A tryptophan on one of the target's helices sits at the centre of this site, with hydrophobic residues beside it and an acidic patch close by. The target is a DUF1553 domain-containing protein from Planctomycetota, possibly a single domain of it, and the binder is an antibody Fv. All structures and binding changes here are computational predictions, not observations.

Target sequence: MNSPVMASAINGNRPFTAIGKILHEQPDDREAASMLYLRTLARHPTDRELNLCLDHVKEVGNRNDAFEDIFWSLLNSTEFIHRK

Starting design: VH: QVQLVQSGAEVKKPGASVKVSCKASGYTFTSGEMHWVRQAPGQGLEWMGTIILNNGFTNYAQKFQGRVSMTRDTSTSTVYMELSSLRYEDTAVYYCARNKLTYIGGLPYLGAVGLEYWGQGTLVTVSS VL: QSVLTQPASVSGSPGQSITISCTGTSSDVRRLRYVSWYQQHPGKAPKLMIYEVSKRPSGVSSRFSGSKSGNTASLTISGLQAEDEADYYCFSKGKFMTFVFGGGTKLTVL

Computed backbone of the complex, before any changes:
Amino acid sequence: MNSPVMASAINGNRPFTAIGKILHEQPDDREAASMLYLRTLARHPTDRELNLCLDHVKEVGNRNDAFEDIFWSLLNSTEFIHRK
Amino acid sequence: QVQLVQSGAEVKKPGASVKVSCKASGYTFTSGEMHWVRQAPGQGLEWMGTIILNNGFTNYAQKFQGRVSMTRDTSTSTVYMELSSLRYEDTAVYYCARNKLTYIGGLPYLGAVGLEYWGQGTLVTVSS
Amino acid sequence: QSVLTQPASVSGSPGQSITISCTGTSSDVRRLRYVSWYQQHPGKAPKLMIYEVSKRPSGVSSRFSGSKSGNTASLTISGLQAEDEADYYCFSKGKFMTFVFGGGTKLTVL
């Protein structure tokens, strides 16, 4: 079953407000990363991918900034199929 | 090896629109993102926005929201920037620039915002 | 939102070292982790000199180095040469994957 595309991802900064909602609803960083993967790549992260995400969150120190980086990386992934 | 070639200079009247093209060669076009940067005569560099080449997702500077549109055509490896409702202060050289890719494991890491390759620039003059 | 402040001009003599600063005005520490620096000669497109604070792209002289401390990033040019005379810009990430250039610094080599 395909993960839904974020409903507000059609203009400017709107996908980042949708990420803010995900981060608020998922205070656990593992679950937040998993949700971002599901919403973009329609799969869970591997253990390696998850650890890289968690290491980045720790390195950046600001949760929202770190997850914005991760989201932008996922949108740049060749696995991300949503094209306009 | 990577090359960005922009369309030629344009002269426009206030209220018109302009569409600048940026044709890429020498790399996989669908990787990374293209940024647009302008420079008014005698002024500094101003970031306008970016487009993710893989999927066309865009993010614009607030100043240009509602007036700028960035698109790409993967079949011709070309990115476009259209600026509408032109004013005299929109007179500038407009550059396309491609970011340097950096990776976190298997993912592009865009924290390295290095605009590595630049087009030659397109002068857009807005005059009556 | 965020502003990156650079001195309007700096000058130095051949062989000296000079430093150009780029200071964030508020909540800017995270933006400076991604700072990059560009050199622009008159009539030419900018050239990437430094990215990710301190990394040099292939082909950029080791005379160019970058650093940060607190909310200030710095570009240092050692062994100053006439060809270094140019405008220099810092560039960093803001909120929601927006970006901002500093105002630019004119370097004069006397």

Numbering is sequential along each chain. Binder residues are marked HC (heavy chain) or LC (light chain), and unmarked residues are the target's. At the start, HC E33, HC T50, HC I52, HC F57, HC N59 and LC M97 surround the tryptophan, W72, while LC K93 pairs with D69. Each mutant is built on the reference, the best design so far, and compared with it.

The first mutant, HC E33N with LC M97R, is expected to be a far weaker binder. In the reference, HC E33 hydrogen-bonds to W72 and LC M97 lies against F16 and W72. The mutant cannot be placed reliably, so its contacts are unknown, though a charged arginine plausibly fits poorly between aromatic rings. The starting design remains the reference.

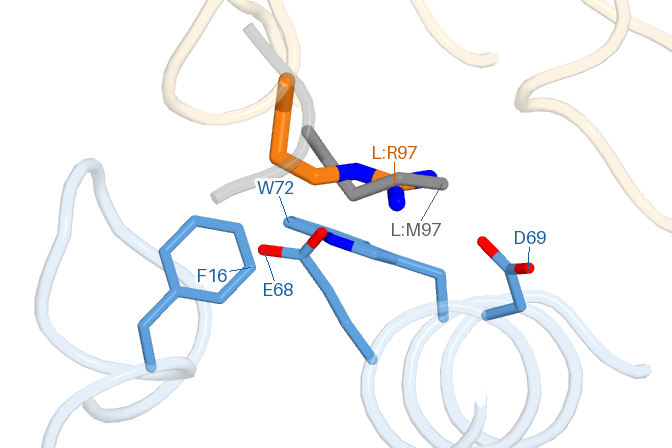
LC M97R near F16, E68, D69 and W72, with the old side chain gray, the new one orange and target residues blue. Only one of the repeated predictions is pictured each time, with dashes for its possible hydrogen bonds; a bond that most other predictions lack is treated as absent in the text.

With HC E33N, HC N99E and LC G94S, predicted affinity increases. The shorter HC N33 gives up the hydrogen bond to W72 and only grazes W72 and N76. The other positions have no steady target contact before or after, so the contacts leave the gain unexplained. All three replacements carry forward.

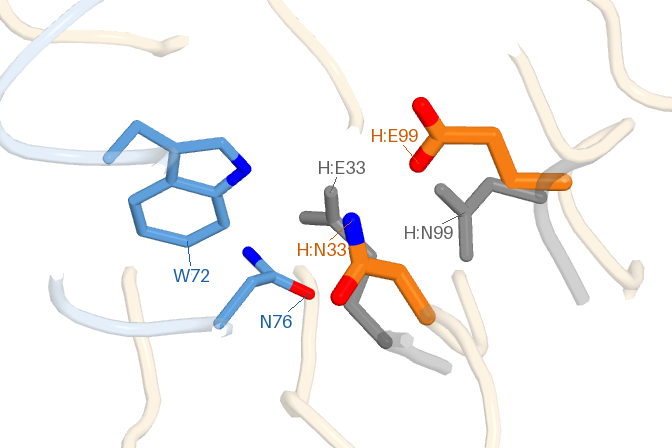
HC E33N and HC N99E, with target W72 and N76.

HC P108T and HC Y109I, both in CDR-H3, make the modelled interaction weaker. Threonine keeps the backbone hydrogen bond to S73 but lacks proline's packing against N76, and isoleucine merely brushes H56, D69 and S73. The binder also shifts, perhaps because proline helped shape the loop. Neither replacement is kept.

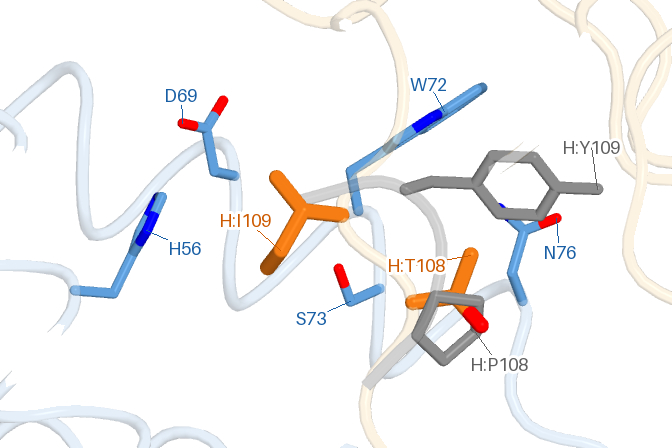
HC P108T and HC Y109I, with target H56, D69, S73 and N76.

For HC Y109G with LC F96Y, the predicted effect is positive. Glycine, just touching W72, replaces a tyrosine that had no steady contact. LC Y96 rests on F16 and bonds to E68 through its backbone, as phenylalanine did. Elsewhere, LC R31 gains a salt bridge with E68. Neither replacement can be credited alone, and both enter the reference.

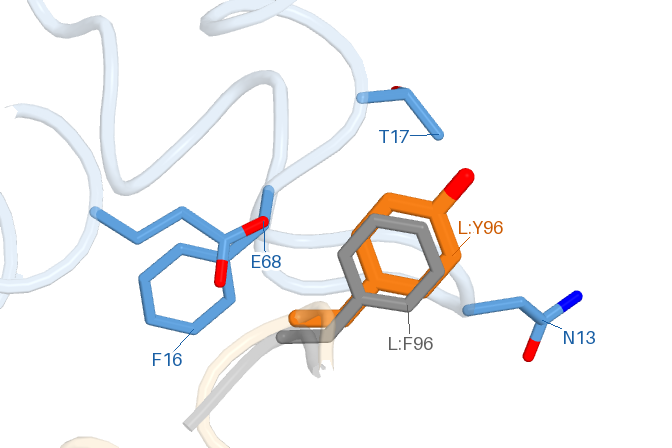
LC F96Y beside target N13, F16, T17 and E68.

A mutant carrying HC F57Y, HC L110I and LC Y96R is predicted to bind more weakly. HC Y57 adds hydrogen bonds to the backbone of I10 and G12 but leaves F80, while LC R96 keeps the old contacts and reaches N13. HC L110 spanned H56, D69, I70 and S73, whereas isoleucine meets only D69. The lost packing may outweigh the new bonds, and the reference stands.

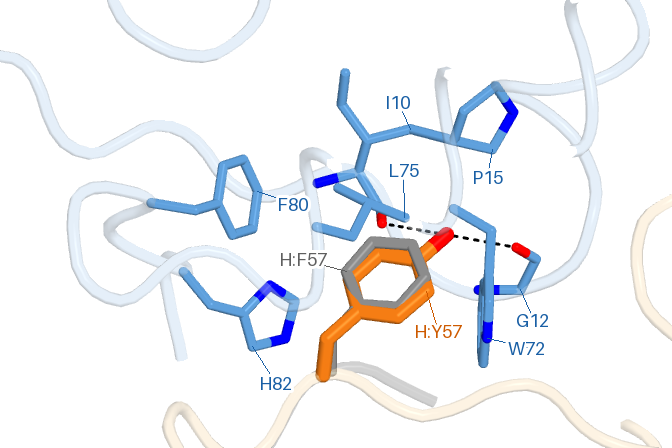
HC F57Y among target I10, G12, W72, L75, F80 and H82.

Combining HC N55F with LC R31K decreases predicted affinity sharply. Phenylalanine lies against L75 and F80 but cannot supply asparagine's hydrogen bond to the L75 backbone. Lysine, although still positive, retains none of arginine's salt bridges with D65, E68 and D69. The pose moves and HC F57 comes off W72. Both replacements are dropped.

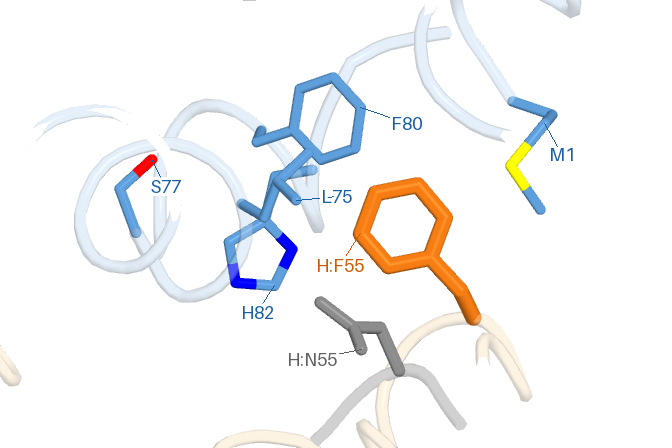
HC N55F with target L75, S77, F80 and H82.

With HC N33T, HC L110P and LC Y34H, the modelled interaction gets much weaker. Threonine loses the hydrogen bond that HC N33 makes to N76 in the current reference, and LC H34 has no steady contact where tyrosine had marginal ones. HC P110, like isoleucine earlier, touches only D69, again suggesting that leucine's reach matters. Nothing carries forward.

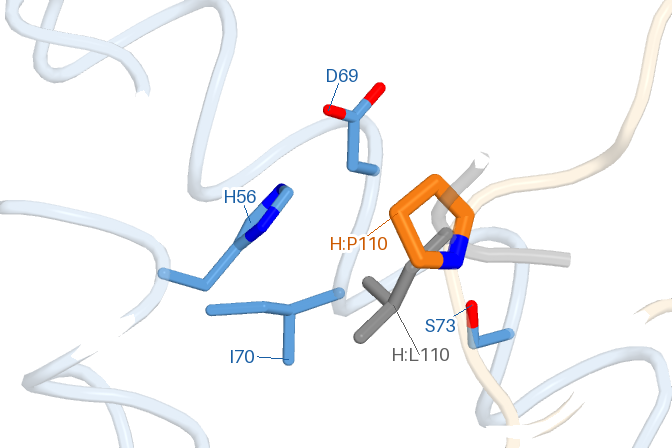
HC L110P facing target H56, D69, I70 and S73.

The predicted effect of HC G56L, HC L101F and LC Y96F is strongly negative. HC F101 still meets N76, and LC F96 keeps F16 but loses the backbone bond to E68. HC L56 makes no steady contact where glycine grazed H82. Its bulk may disturb CDR-H2, since HC I52, HC F57 and HC N59 all lose packing. The reference is unchanged.

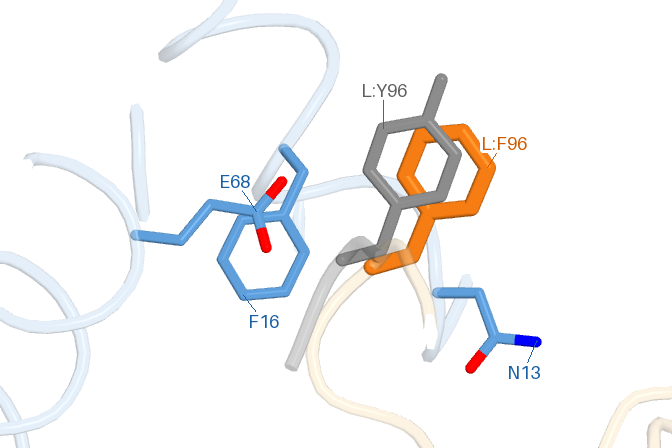
LC Y96F beside target N13, F16 and E68.

HC N55L plus LC R33F is expected to give a much weaker binder. Leucine cannot reproduce the side-chain hydrogen bond from HC N55 to the L75 backbone, and phenylalanine removes a positive charge that lay against V60, near the acidic patch. Either could matter, but there is no dependable pose to inspect. The pair is set aside.

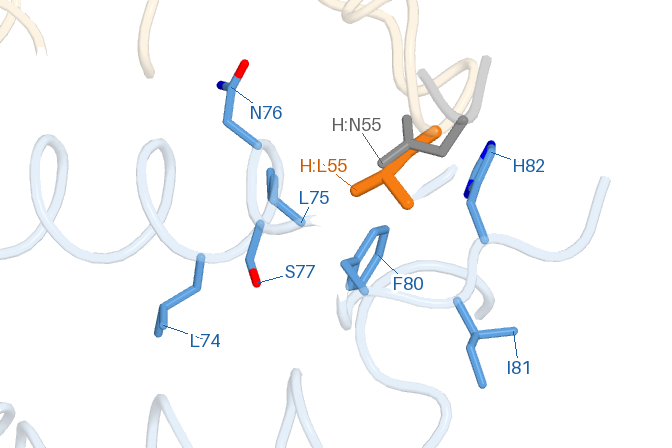
HC N55L laid onto the reference pose, near target L75, N76, F80 and H82.

With LC R33V and LC M97W, predicted affinity decreases. Valine loses arginine's contact with V60. Tryptophan stays on F16 and W72 but touches D69 in place of E68, and the LC R31 bridge to E68 disappears. Flexible methionine may fit this space better, though the lost charge could also contribute. Neither is retained.

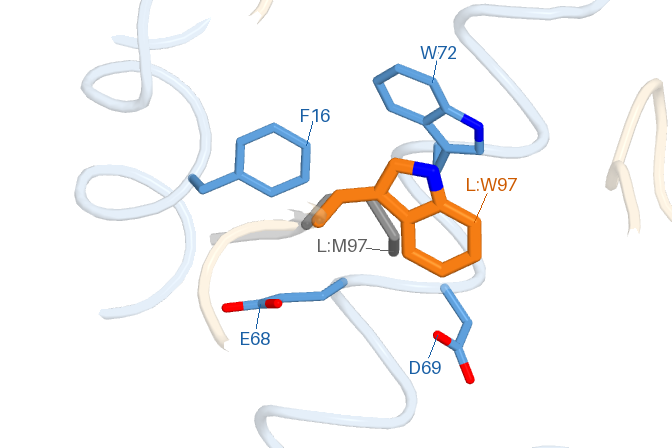
LC M97W among target F16, E68, D69 and W72.

The CDR-H2 mutant with HC I52V, HC F57L and HC T58Y is predicted to bind far more weakly. Valine no longer reaches L75, and leucine loses the ring's contacts with I10 and W72. HC Y58 picks up N11, apparently too little to offset the smaller side chains on this hydrophobic surface. The reference holds.

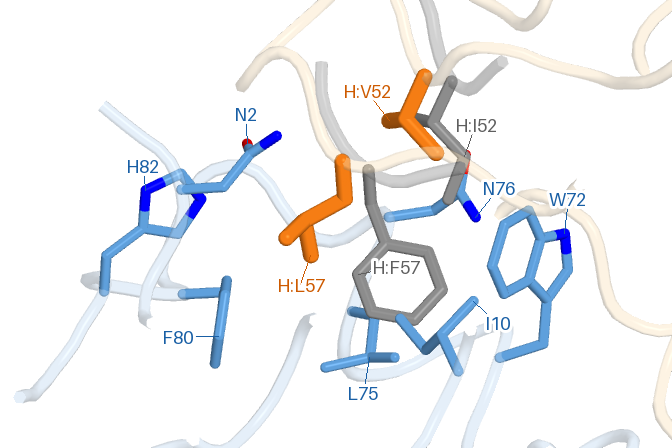
HC F57L and HC I52V, with target I10, W72, L75, N76 and F80.

HC N33E, LC R31G and LC S94G together have a strongly negative predicted effect. They restore two starting residues, giving up the asparagine bonded to N76 and a serine that grazed E68, and remove the arginine paired with D65, E68 and D69. Lost charge pairing is a plausible cause, but the model finds no reliable placement. The mutant is discarded.

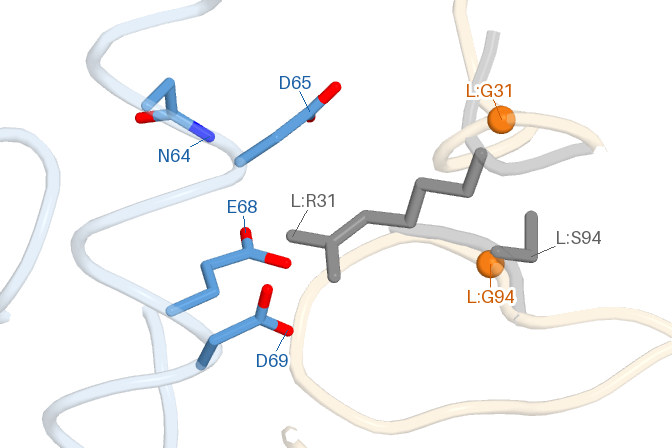
LC R31G and LC S94G laid onto the reference pose, near target D65, E68 and D69.

When HC N54I is paired with HC N59D, the modelled interaction gets far weaker. Isoleucine finds I81, where asparagine only skimmed S77 and T78, but aspartate loses the contact of HC N59 with W72. The binder shifts and HC F57 leaves W72 and L75, which probably costs more than I81 provides. Both asparagines stay.

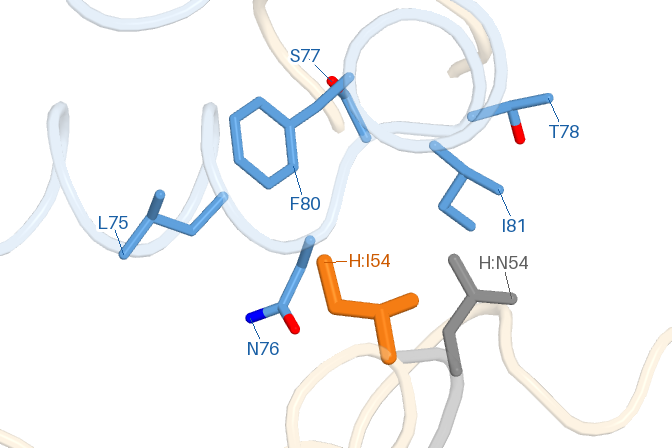
HC N54I near target S77, T78, F80 and I81.

The mutant with HC G114T and LC Y34L is predicted to bind more tightly. Neither new residue contacts the target steadily, and the tyrosine only brushed H56, V60 and D69. LC R33 gains a salt bridge with D69 while LC R31 loses its bridge with E68, so the contacts offer no clear explanation. This becomes the reference.

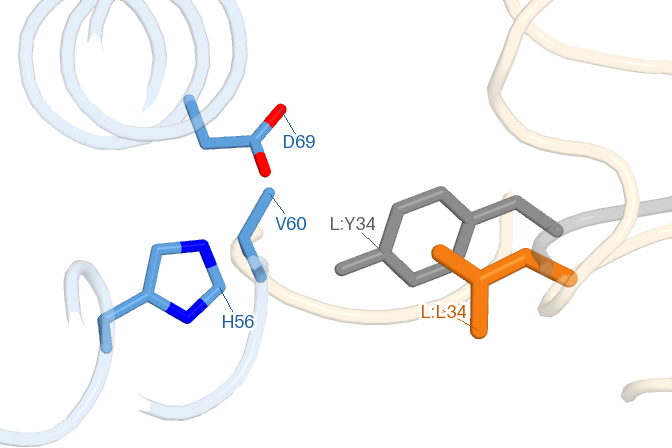
LC Y34L with target H56, V60 and D69.

With HC T50D and LC R33H, predicted affinity decreases greatly. Aspartate still touches W72 but puts a charge against its ring, and histidine trades the D69 salt bridge for contact with V60. HC F57 also loses W72, and HC N33 its bond to N76. Both the aromatic centre and the acidic patch seem to suffer, and the replacements are rejected.

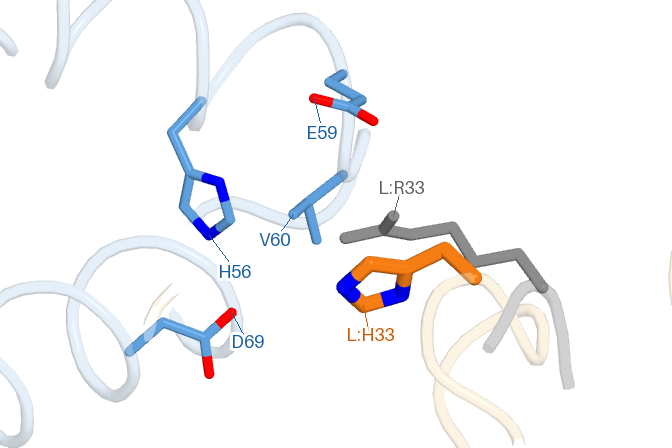
LC R33H near target H56, E59, V60 and D69.

The best design overall carries HC E33N, HC N99E, HC Y109G, HC G114T, LC Y34L, LC G94S and LC F96Y. It is expected to be a far stronger binder than the start, and its interface is modelled with confidence.

Final design: VH: QVQLVQSGAEVKKPGASVKVSCKASGYTFTSGNMHWVRQAPGQGLEWMGTIILNNGFTNYAQKFQGRVSMTRDTSTSTVYMELSSLRYEDTAVYYCAREKLTYIGGLPGLGAVTLEYWGQGTLVTVSS VL: QSVLTQPASVSGSPGQSITISCTGTSSDVRRLRLVSWYQQHPGKAPKLMIYEVSKRPSGVSSRFSGSKSGNTASLTISGLQAEDEADYYCFSKSKYMTFVFGGGTKLTVL

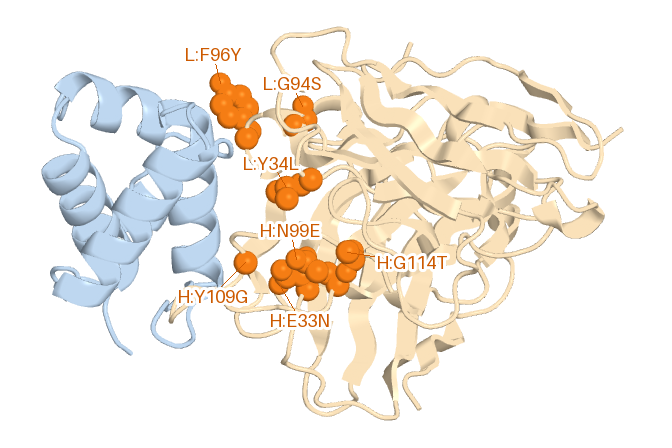
The final complex, with the target pale blue, the binder pale orange and side chains that differ from the start as orange spheres.

Because the replacements came in groups, preferences at single positions are inferences. Around W72, L75 and F16, the predictions favor close, uncharged packing from HC T50, HC I52, HC N59, an aromatic HC F57 and a flexible LC M97, with LC Y96 on F16 and T17. They favor small amides at HC N33 and HC N55, bonding to N76 and the L75 backbone. In CDR-H3, they favor HC P108 at S73 and N76, and a leucine at HC 110 reaching from H56 to S73. At the acidic patch they favor positive charge, with LC R30 and LC R31 on D65, and LC R33 and LC K93 on D69.

The predicted gains come with changes mostly at the edge of this network or outside it. The predictions disfavor shrinking the hydrophobic side chains at its core, adding charge beside W72, making HC N55 hydrophobic, and removing the arginines that face the acidic patch.